Substitutions in a minibinder against a DinB family protein

The target was a DinB family protein from Hyunsoonleella, possibly a single domain of it.

Target sequence: MQVKDLKFIPKFYDRYINLVDNDIDLLSGLKDNISLFDNYKEALIEHQNLRYQAEKWTPKELLQHVIDTERIFCYRVLAISRSEPKNIMGFDENQYAKNSRANSRTIDSLLNEFRLVRQATIALFESLDASTLHLTGICSNIKISSGAYGFIMIGHTIHHLNILKQRYF

Starting binder sequence: MKLNKAEKKLVKAFKKFMKKNKVKTLDDYDNLPSALKNELASAFVKKHEDGELSSSFFDALEKEGLEDLSPFSAARALVKRPIV

Predicted starting complex, target first:
């Protein structure tokens, strides 16, 4: 599946999907980015306590946010693929970051968790066929497909790497 | 920046919500129950998915520190910087 195969793109997430090459295969895109943050380990360690403005996340909190988001989006993909009819409530990412205690973790432990979570995401998508990837559900009151979440996770990862490079490193 | 009709209605709804819930600071907002914050997140999402919010409205929120585009963070960004 490629981005062009999506029947619709939710307006709320189009900025993430627009960061993904239209021609990349979904599974290839998920696999290609598993080591994305590992390539910046030295910069992450060097800047690990930086807040570029008051109230902004540290790189540890930002990594934790990416990990938490992927776990939650993967649950939404699971639920949609099982034809869940109910709206899946959104999450308050600032509350999650605050309560995560991410700043007490090492960069190595966060990088390891991201790789494990991405492997689980890949395994879930490998189990889905074309019809299941087109199934839709309602998440945070947004109609969305299983396949769209896959590309959103790729784009979200790229987006937060760009934030790290532009504002932290 | 000039707001369209739907954007003005959304901003007005946010101001009414803050007054009703005695939200004076961003910390007051952050300490609200998630169910109350979800009311604003849902209102934002509805306007946006209906095509009623302009790209310039979103760009303004992103420029003012919206790093993550989610229903909760978009609503929080509008709370943090009321567009007048």
């Amino acid at each position: 599946m490629q981005v062009k195969d999506l029947k619709f793109i939710p307006k709320f997430y189009d900025r993430y999907i627009n960061l993904v090459d239209n021609d990349i295969d979904l599974l290839s895109g998920l696999k290609d980015n598993i080591s994305l943050f590992d390539n910046y380990k030295e910069a992450l360690i060097e800047h690990q306590n930086l807040r570029y403005q008051a109230e902004k996340w540290t790189p540890k909190e930002l990594l934790q946010h990416v990990i938490d988001t992927e776990r939650i989006f993967c649950y939404r993909v699971l639920a949609i693929s099982r034809s869940e009819p109910k709206n899946i409530m959104g999450f308050d990412e600032n509350q999650y970051a605050k309560n995560s205690r991410a700043n007490s973790r090492t960069i190595d432990s966060l990088l390891n968790e991201f790789r494990l979570v991405r492997q689980a995401t890949i395994a879930l998508f490998e189990s889905l066929d074309a019809s299941t990837l087109h199934l839709t559900g309602i998440c945070s009151n947004i109609k969305i497909s299983s396949g769209a979440y896959g590309f959103i996770m790729i784009g979200h990862t790229i987006h937060h790497l760009n934030i790290l490079k532009q504002r932290y490193f | 920046m000039k707001l369209n009709k739907a954007e003005k209605k959304l901003v007005k709804a946010f101001k009414k919500f803050m007054k009703k819930n005695k939200v004076k600071t961003l910390d007051d907002y952050d300490n609200l129950p998630s169910a109350l914050k979800n009311e604003l997140a849902s209102a934002f999402v509805k306007k946006h998915e209906d095509g009623e919010l302009s790209s310039s409205f979103f760009d303004a929120l992103e420029k003012e520190g919206l790093e993550d585009l989610s229903p909760f963070s978009a609503a929080r960004a509008l709370v943090k910087r009321p567009i007048v």

All structures and changes in binding described here were computed, and none was measured in an experiment.

The first step put glutamate in place of the binder's Ala74, and predicted affinity fell sharply. The alanine, in helix 5, had only grazed the target's Phe12, and the variant could not be placed on the target with confidence. A larger, charged side chain probably fitted poorly beside that aromatic ring. The starting design remained the parent.

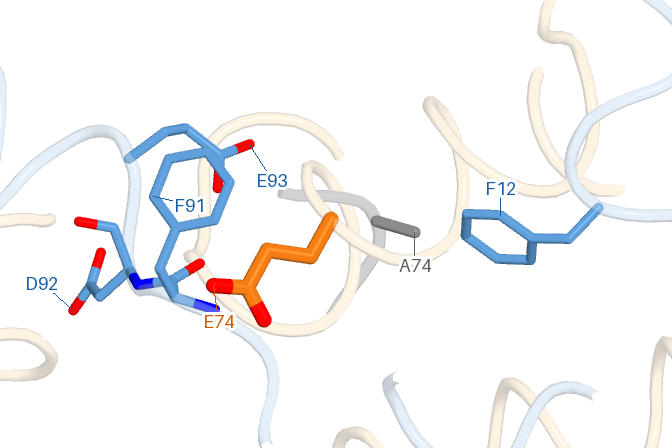
Glutamate in place of Ala74, laid onto the parent's pose near the target's Phe12 and Glu93, with the old side chain gray, the new one orange and target residues blue. Each close-up shows one of several predicted models, with close polar atoms joined by dashes; some don't hold up in repeat predictions, and the text doesn't count them.

With phenylalanine in place of Asn31, in helix 2, the design was expected to be a much weaker binder. The asparagine had just brushed the target's Lys98, and the variant had no reliable pose. So faint a contact did not explain so large a loss. Asn31 stayed.

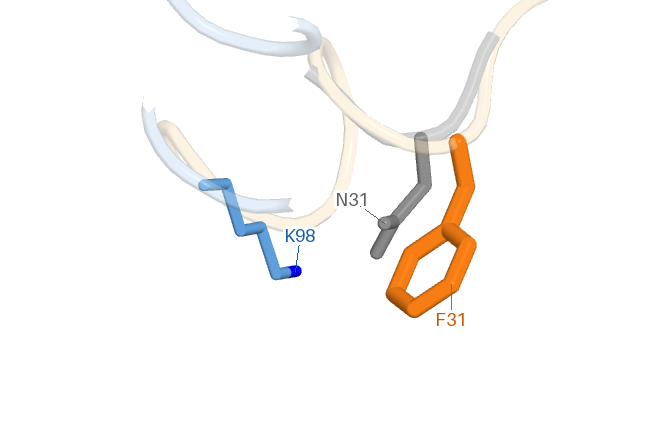
Phenylalanine in place of Asn31, laid onto the parent's pose beside the target's Lys98.

Phenylalanine in place of Ser34, in helix 3, raised predicted affinity. The serine had formed a hydrogen bond with the target's Gln95, whereas the ring rested against the target's Met89 and Gly90. Covering a methionine and the exposed backbone of a glycine was plausibly worth more than the polar contact given up. Other contacts shifted too, with the binder's Leu66 reaching the target's Asn94 and the binder's Lys80 losing its salt bridge to Glu55. This variant became the parent.

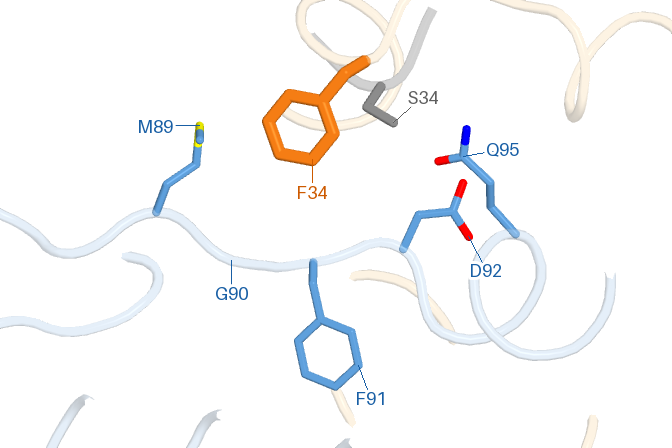
Phenylalanine in place of Ser34, with the target's Met89, Gly90 and Gln95.

Next came tyrosine in place of His48, also in helix 3, and predicted affinity held about level. Both rings lay against the target's Lys11 and Phe12, though tyrosine lacked the histidine's hydrogen bond to the Lys11 backbone. That bond seemed to matter little, and the parent kept histidine.

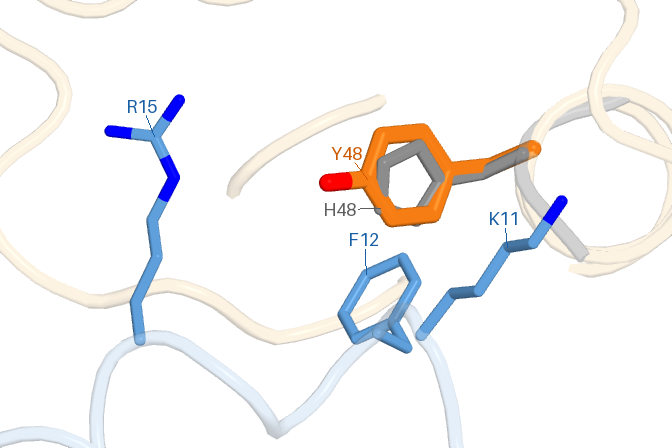
Tyrosine in place of His48, with the target's Lys11, Phe12 and Arg15.

Proline in place of Phe58 gave a design expected to be a weaker binder. From helix 4, the phenylalanine had packed against the target's Phe12 and Arg15, while proline made no lasting contact. Losing the ring was one likely cost. Proline also lacks the backbone hydrogen that helices use for bonding, so it may have disturbed the helix as well. The substitution was dropped.

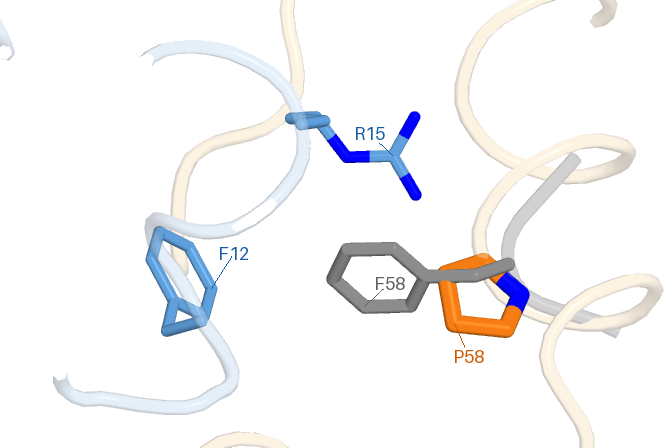
Proline in place of Phe58, with the target's Phe12 and Arg15.

Predicted affinity rose with tyrosine in place of Leu69, in the loop between helices 4 and 5. Leucine had touched the target's Arg15 and made a backbone hydrogen bond to its Tyr16. Tyrosine kept both and also packed against the target's Tyr16 and His159, suggesting that a broad, flat ring filled this site more fully. Nearby, the binder's Glu67 gained a salt bridge to the target's Lys56, and Ala74 settled against Phe12, although the binder's Leu66 lost contacts. The new parent carried both Phe34 and Tyr69.

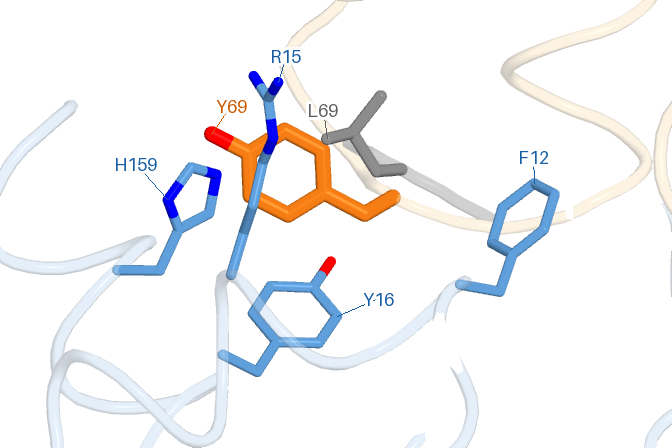
Tyrosine in place of Leu69, with the target's Arg15, Tyr16 and His159.

Tyrosine in place of His48 was tried again on this parent, and predicted affinity was essentially unchanged. Either ring sat against the target's Lys11 and Phe12. The binder's neighbouring Glu49 lost its hold on Lys11 in the variant, at no apparent cost. Histidine was again retained.

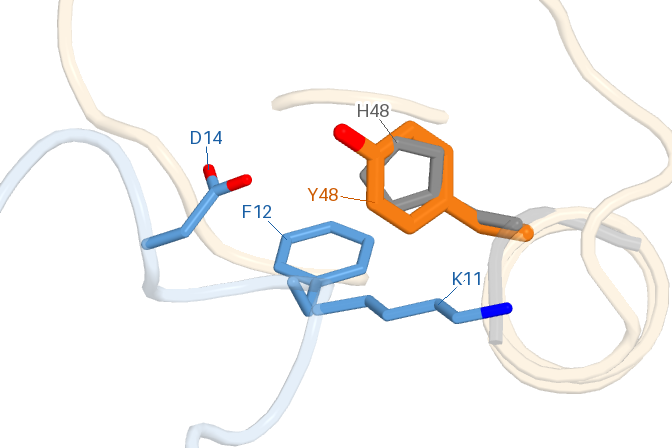
Tyrosine in place of His48, with the target's Lys11, Phe12 and Asp14.

Methionine in place of Ser70 was expected to make a far weaker binder. This loop serine had formed a hydrogen bond with the target's Glu93, and without it no dependable pose emerged. Methionine has no hydroxyl to offer a carboxylate, and its longer side chain may also have crowded the site. The parent kept its serine.

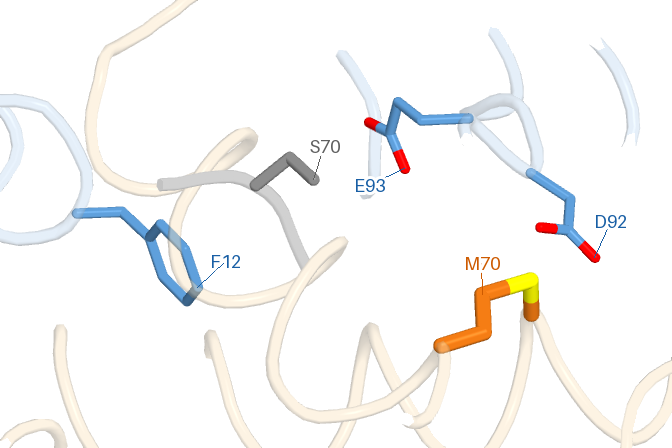
Methionine in place of Ser70, laid onto the parent's pose with the target's Phe12, Asp92 and Glu93.

Glutamate in place of Lys63, in helix 4, left predicted affinity about where it was. Neither residue made a persistent contact with the target, which probably explained why even a reversal of charge went unnoticed. The substitution was not kept.

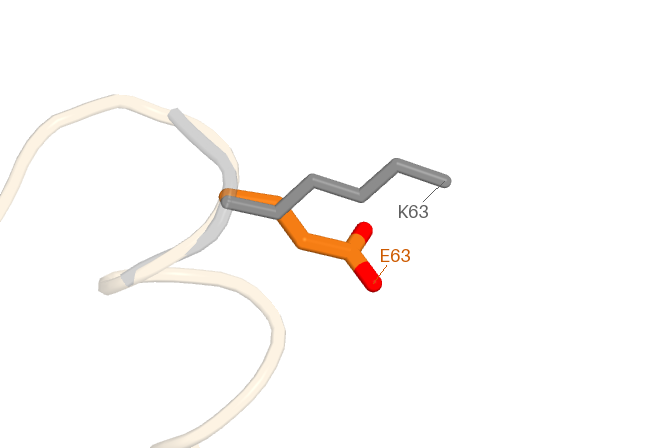
Glutamate in place of Lys63, with no target residue close enough to be drawn.

One position along, asparagine in place of Glu64 gave a design expected to bind about as well as the parent. Here too, neither side chain engaged the target steadily. The contacts between the binder's Glu49 and the target's Lys11 slipped again, and again seemed dispensable. Glu64 remained.

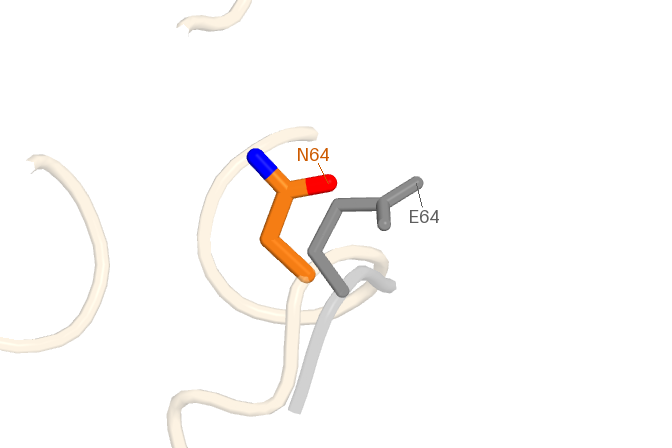
Asparagine in place of Glu64, with no target residue near enough to show.

With methionine in place of Tyr69, predicted affinity fell. Methionine kept the contact with the target's Arg15 and the backbone bond to Tyr16, but gave up the packing against Tyr16 and His159. The links from the binder's Glu67 to Lys56 and from its Ala74 to Phe12 also disappeared. Methionine thus behaved much as leucine had, suggesting that the site rewarded the aromatic ring more than simple greasiness. Tyrosine stayed.

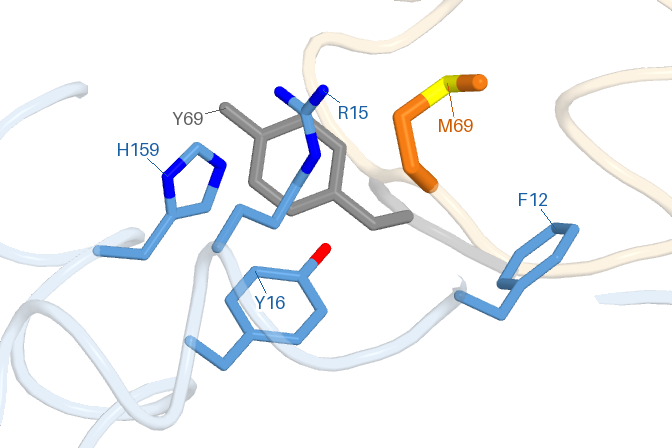
Methionine in place of Tyr69, with the target's Arg15, Tyr16 and His159.

Tyrosine in place of Lys80, in helix 5, made no clear difference to predicted affinity. The lysine formed a salt bridge with the target's Glu55 in this parent, and tyrosine scarcely reached that residue. The binder's Arg81 took up the pairing instead, which may have covered the loss. The parent was unchanged.

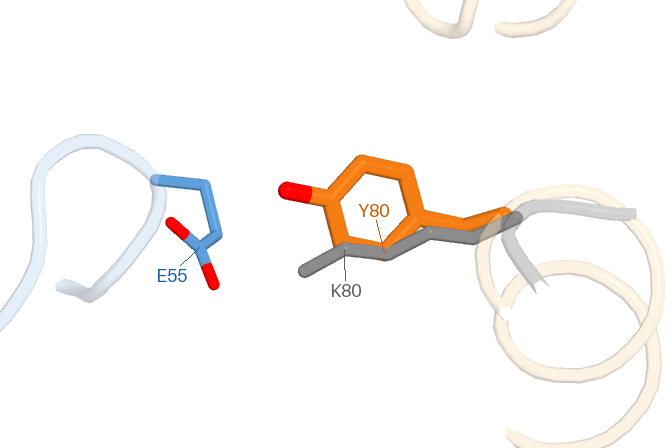
Tyrosine in place of Lys80, with the target's Glu55.

Arginine in place of Lys37, in helix 3, was expected to give neither a stronger nor a weaker binder. Both positive side chains paired with the target's Asp92. Arginine added a hydrogen bond to the target's Gln95, but the binder's Phe34 came away from Gly90, and the changes may have offset each other. Lysine was kept.

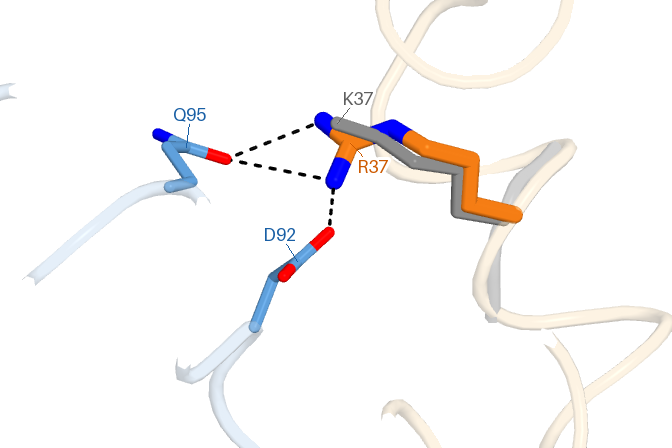
Arginine in place of Lys37, with the target's Asp92 and Gln95.

Isoleucine in place of Pro71 sent predicted affinity steeply down. The proline, in helix 5 just after the loop, had nestled against the target's Phe12 and Ile142, and the variant had no trustworthy pose. Since isoleucine is also nonpolar, the loss probably reflected proline's compact shape or its restraint on the backbone. The substitution was discarded.

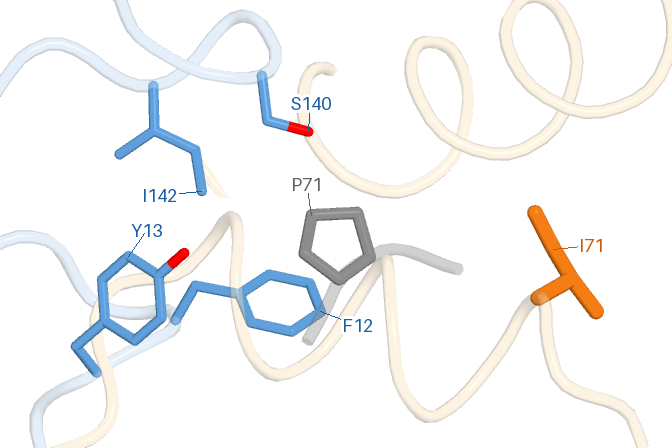
Isoleucine in place of Pro71, laid onto the parent's pose with the target's Phe12, Tyr13 and Ile142.

Leucine in place of Glu67 produced a design expected to be a much weaker binder. This loop glutamate had formed salt bridges with the target's Lys56 and Arg167, a hydrogen bond with Tyr52 and a backbone hydrogen bond with His159, while lying against Ile163. The variant's position on the target was uncertain. Leucine could replace neither the charge nor the side chain's hydrogen bonding, the likely reason for the loss. Glu67 was retained.

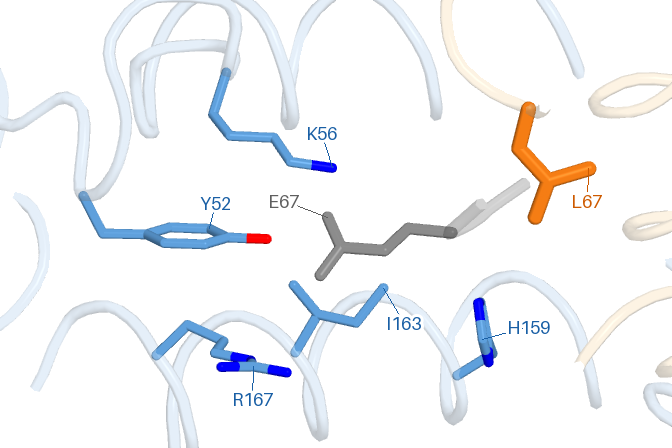
Leucine in place of Glu67, laid onto the parent's pose with the target's Tyr52, Lys56 and Arg167.

Predicted affinity hardly moved with serine in place of Asp27, in helix 2. Neither residue kept in touch with the target. Elsewhere, the binder's His48 regained its hydrogen bond to the backbone of the target's Lys11, without evident benefit. The parent stood.

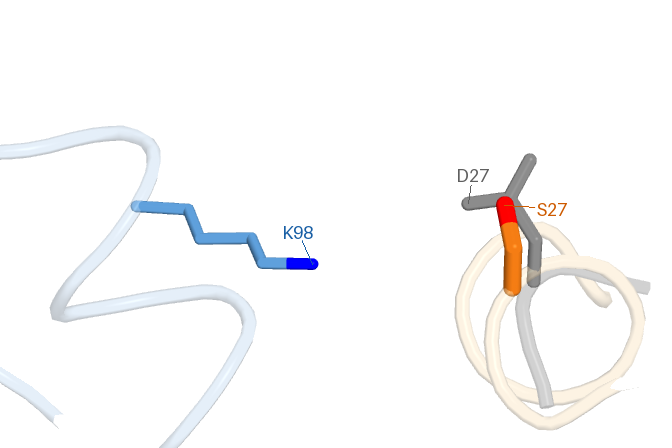
Serine in place of Asp27, with the target's Lys98.

When lysine went in place of Pro71, predicted affinity dropped heavily. No convincing pose replaced the one in which proline met the target's Phe12 and Ile142. A charge would suit those nonpolar neighbours poorly, but uncharged isoleucine had fared badly too, so the loss of proline's shape or rigidity was the likelier common cause. Proline stayed.

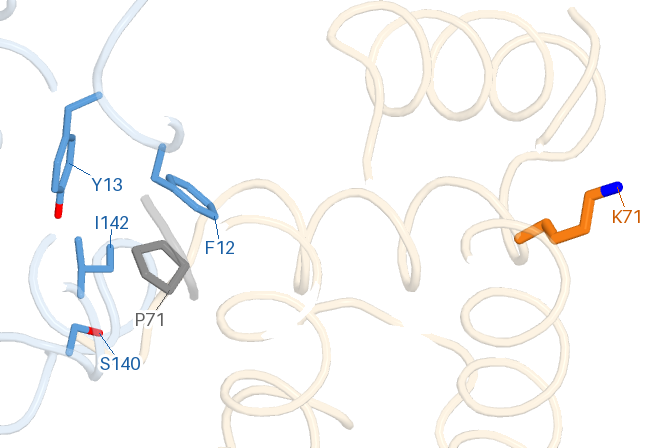
Lysine in place of Pro71, laid onto the parent's pose with the target's Phe12, Ser140 and Ile142.

Histidine in place of Phe34 was expected to bind about as strongly as the parent. It still packed against the target's Met89, and traded packing on Gly90 for a hydrogen bond to that residue's backbone. The binder's Glu67 lost its salt bridge to the target's Arg167 but the outcome was similar, and either ring appeared to serve at position 34. Phenylalanine was kept.

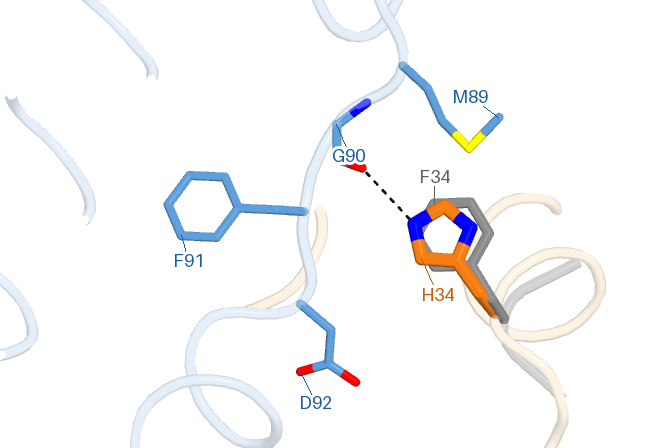
Histidine in place of Phe34, with the target's Met89 and Gly90.

The best design overall carried phenylalanine in place of Ser34 and tyrosine in place of Leu69. It had a confidently modelled interface and was expected to be a far stronger binder than the starting design.

Final binder sequence: MKLNKAEKKLVKAFKKFMKKNKVKTLDDYDNLPFALKNELASAFVKKHEDGELSSSFFDALEKEGLEDYSPFSAARALVKRPIV

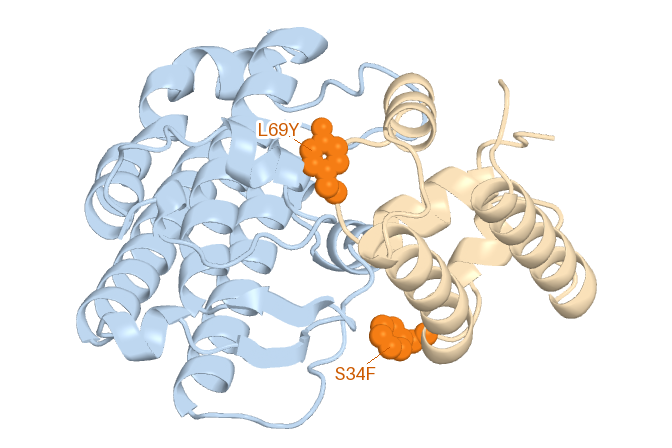
The whole final complex, with the target pale blue, the binder pale orange and the side chains that differ from the start as orange spheres.

For this target, the predictions favored a precisely fitted stretch from binder position 67 to 74. They called for glutamate at 67, facing the target's Tyr52, Lys56 and Arg167; tyrosine at 69, against Arg15, Tyr16 and His159; serine at 70, bonding to Glu93; proline at 71, against Phe12 and Ile142; and a small residue such as alanine at 74. Outside that stretch, they favored a ring at 34 over the target's Met89 and phenylalanine at 58 beside its Arg15.

Other modelled contacts were never tested by substitution. The binder's Asp68 bonded to the target's Tyr16, His65, His156 and His160, its Asp59 and Glu62 paired with Arg15, its Phe44 and Val45 covered Phe12, and its Phe72 lay along target residues 90 to 92.

The predictions tolerated either lysine or arginine at binder position 37, either histidine or tyrosine at 48, and the changes tried at 27, 63, 64 and 80. They argued against nonpolar replacements for Glu67 or Ser70, leucine or methionine at 69, giving up Pro71, glutamate at 74, proline at 58 and phenylalanine at 31. The predicted gains came from adding aromatic rings where the target had surface left to cover, while leaving the loop's polar anchors in place.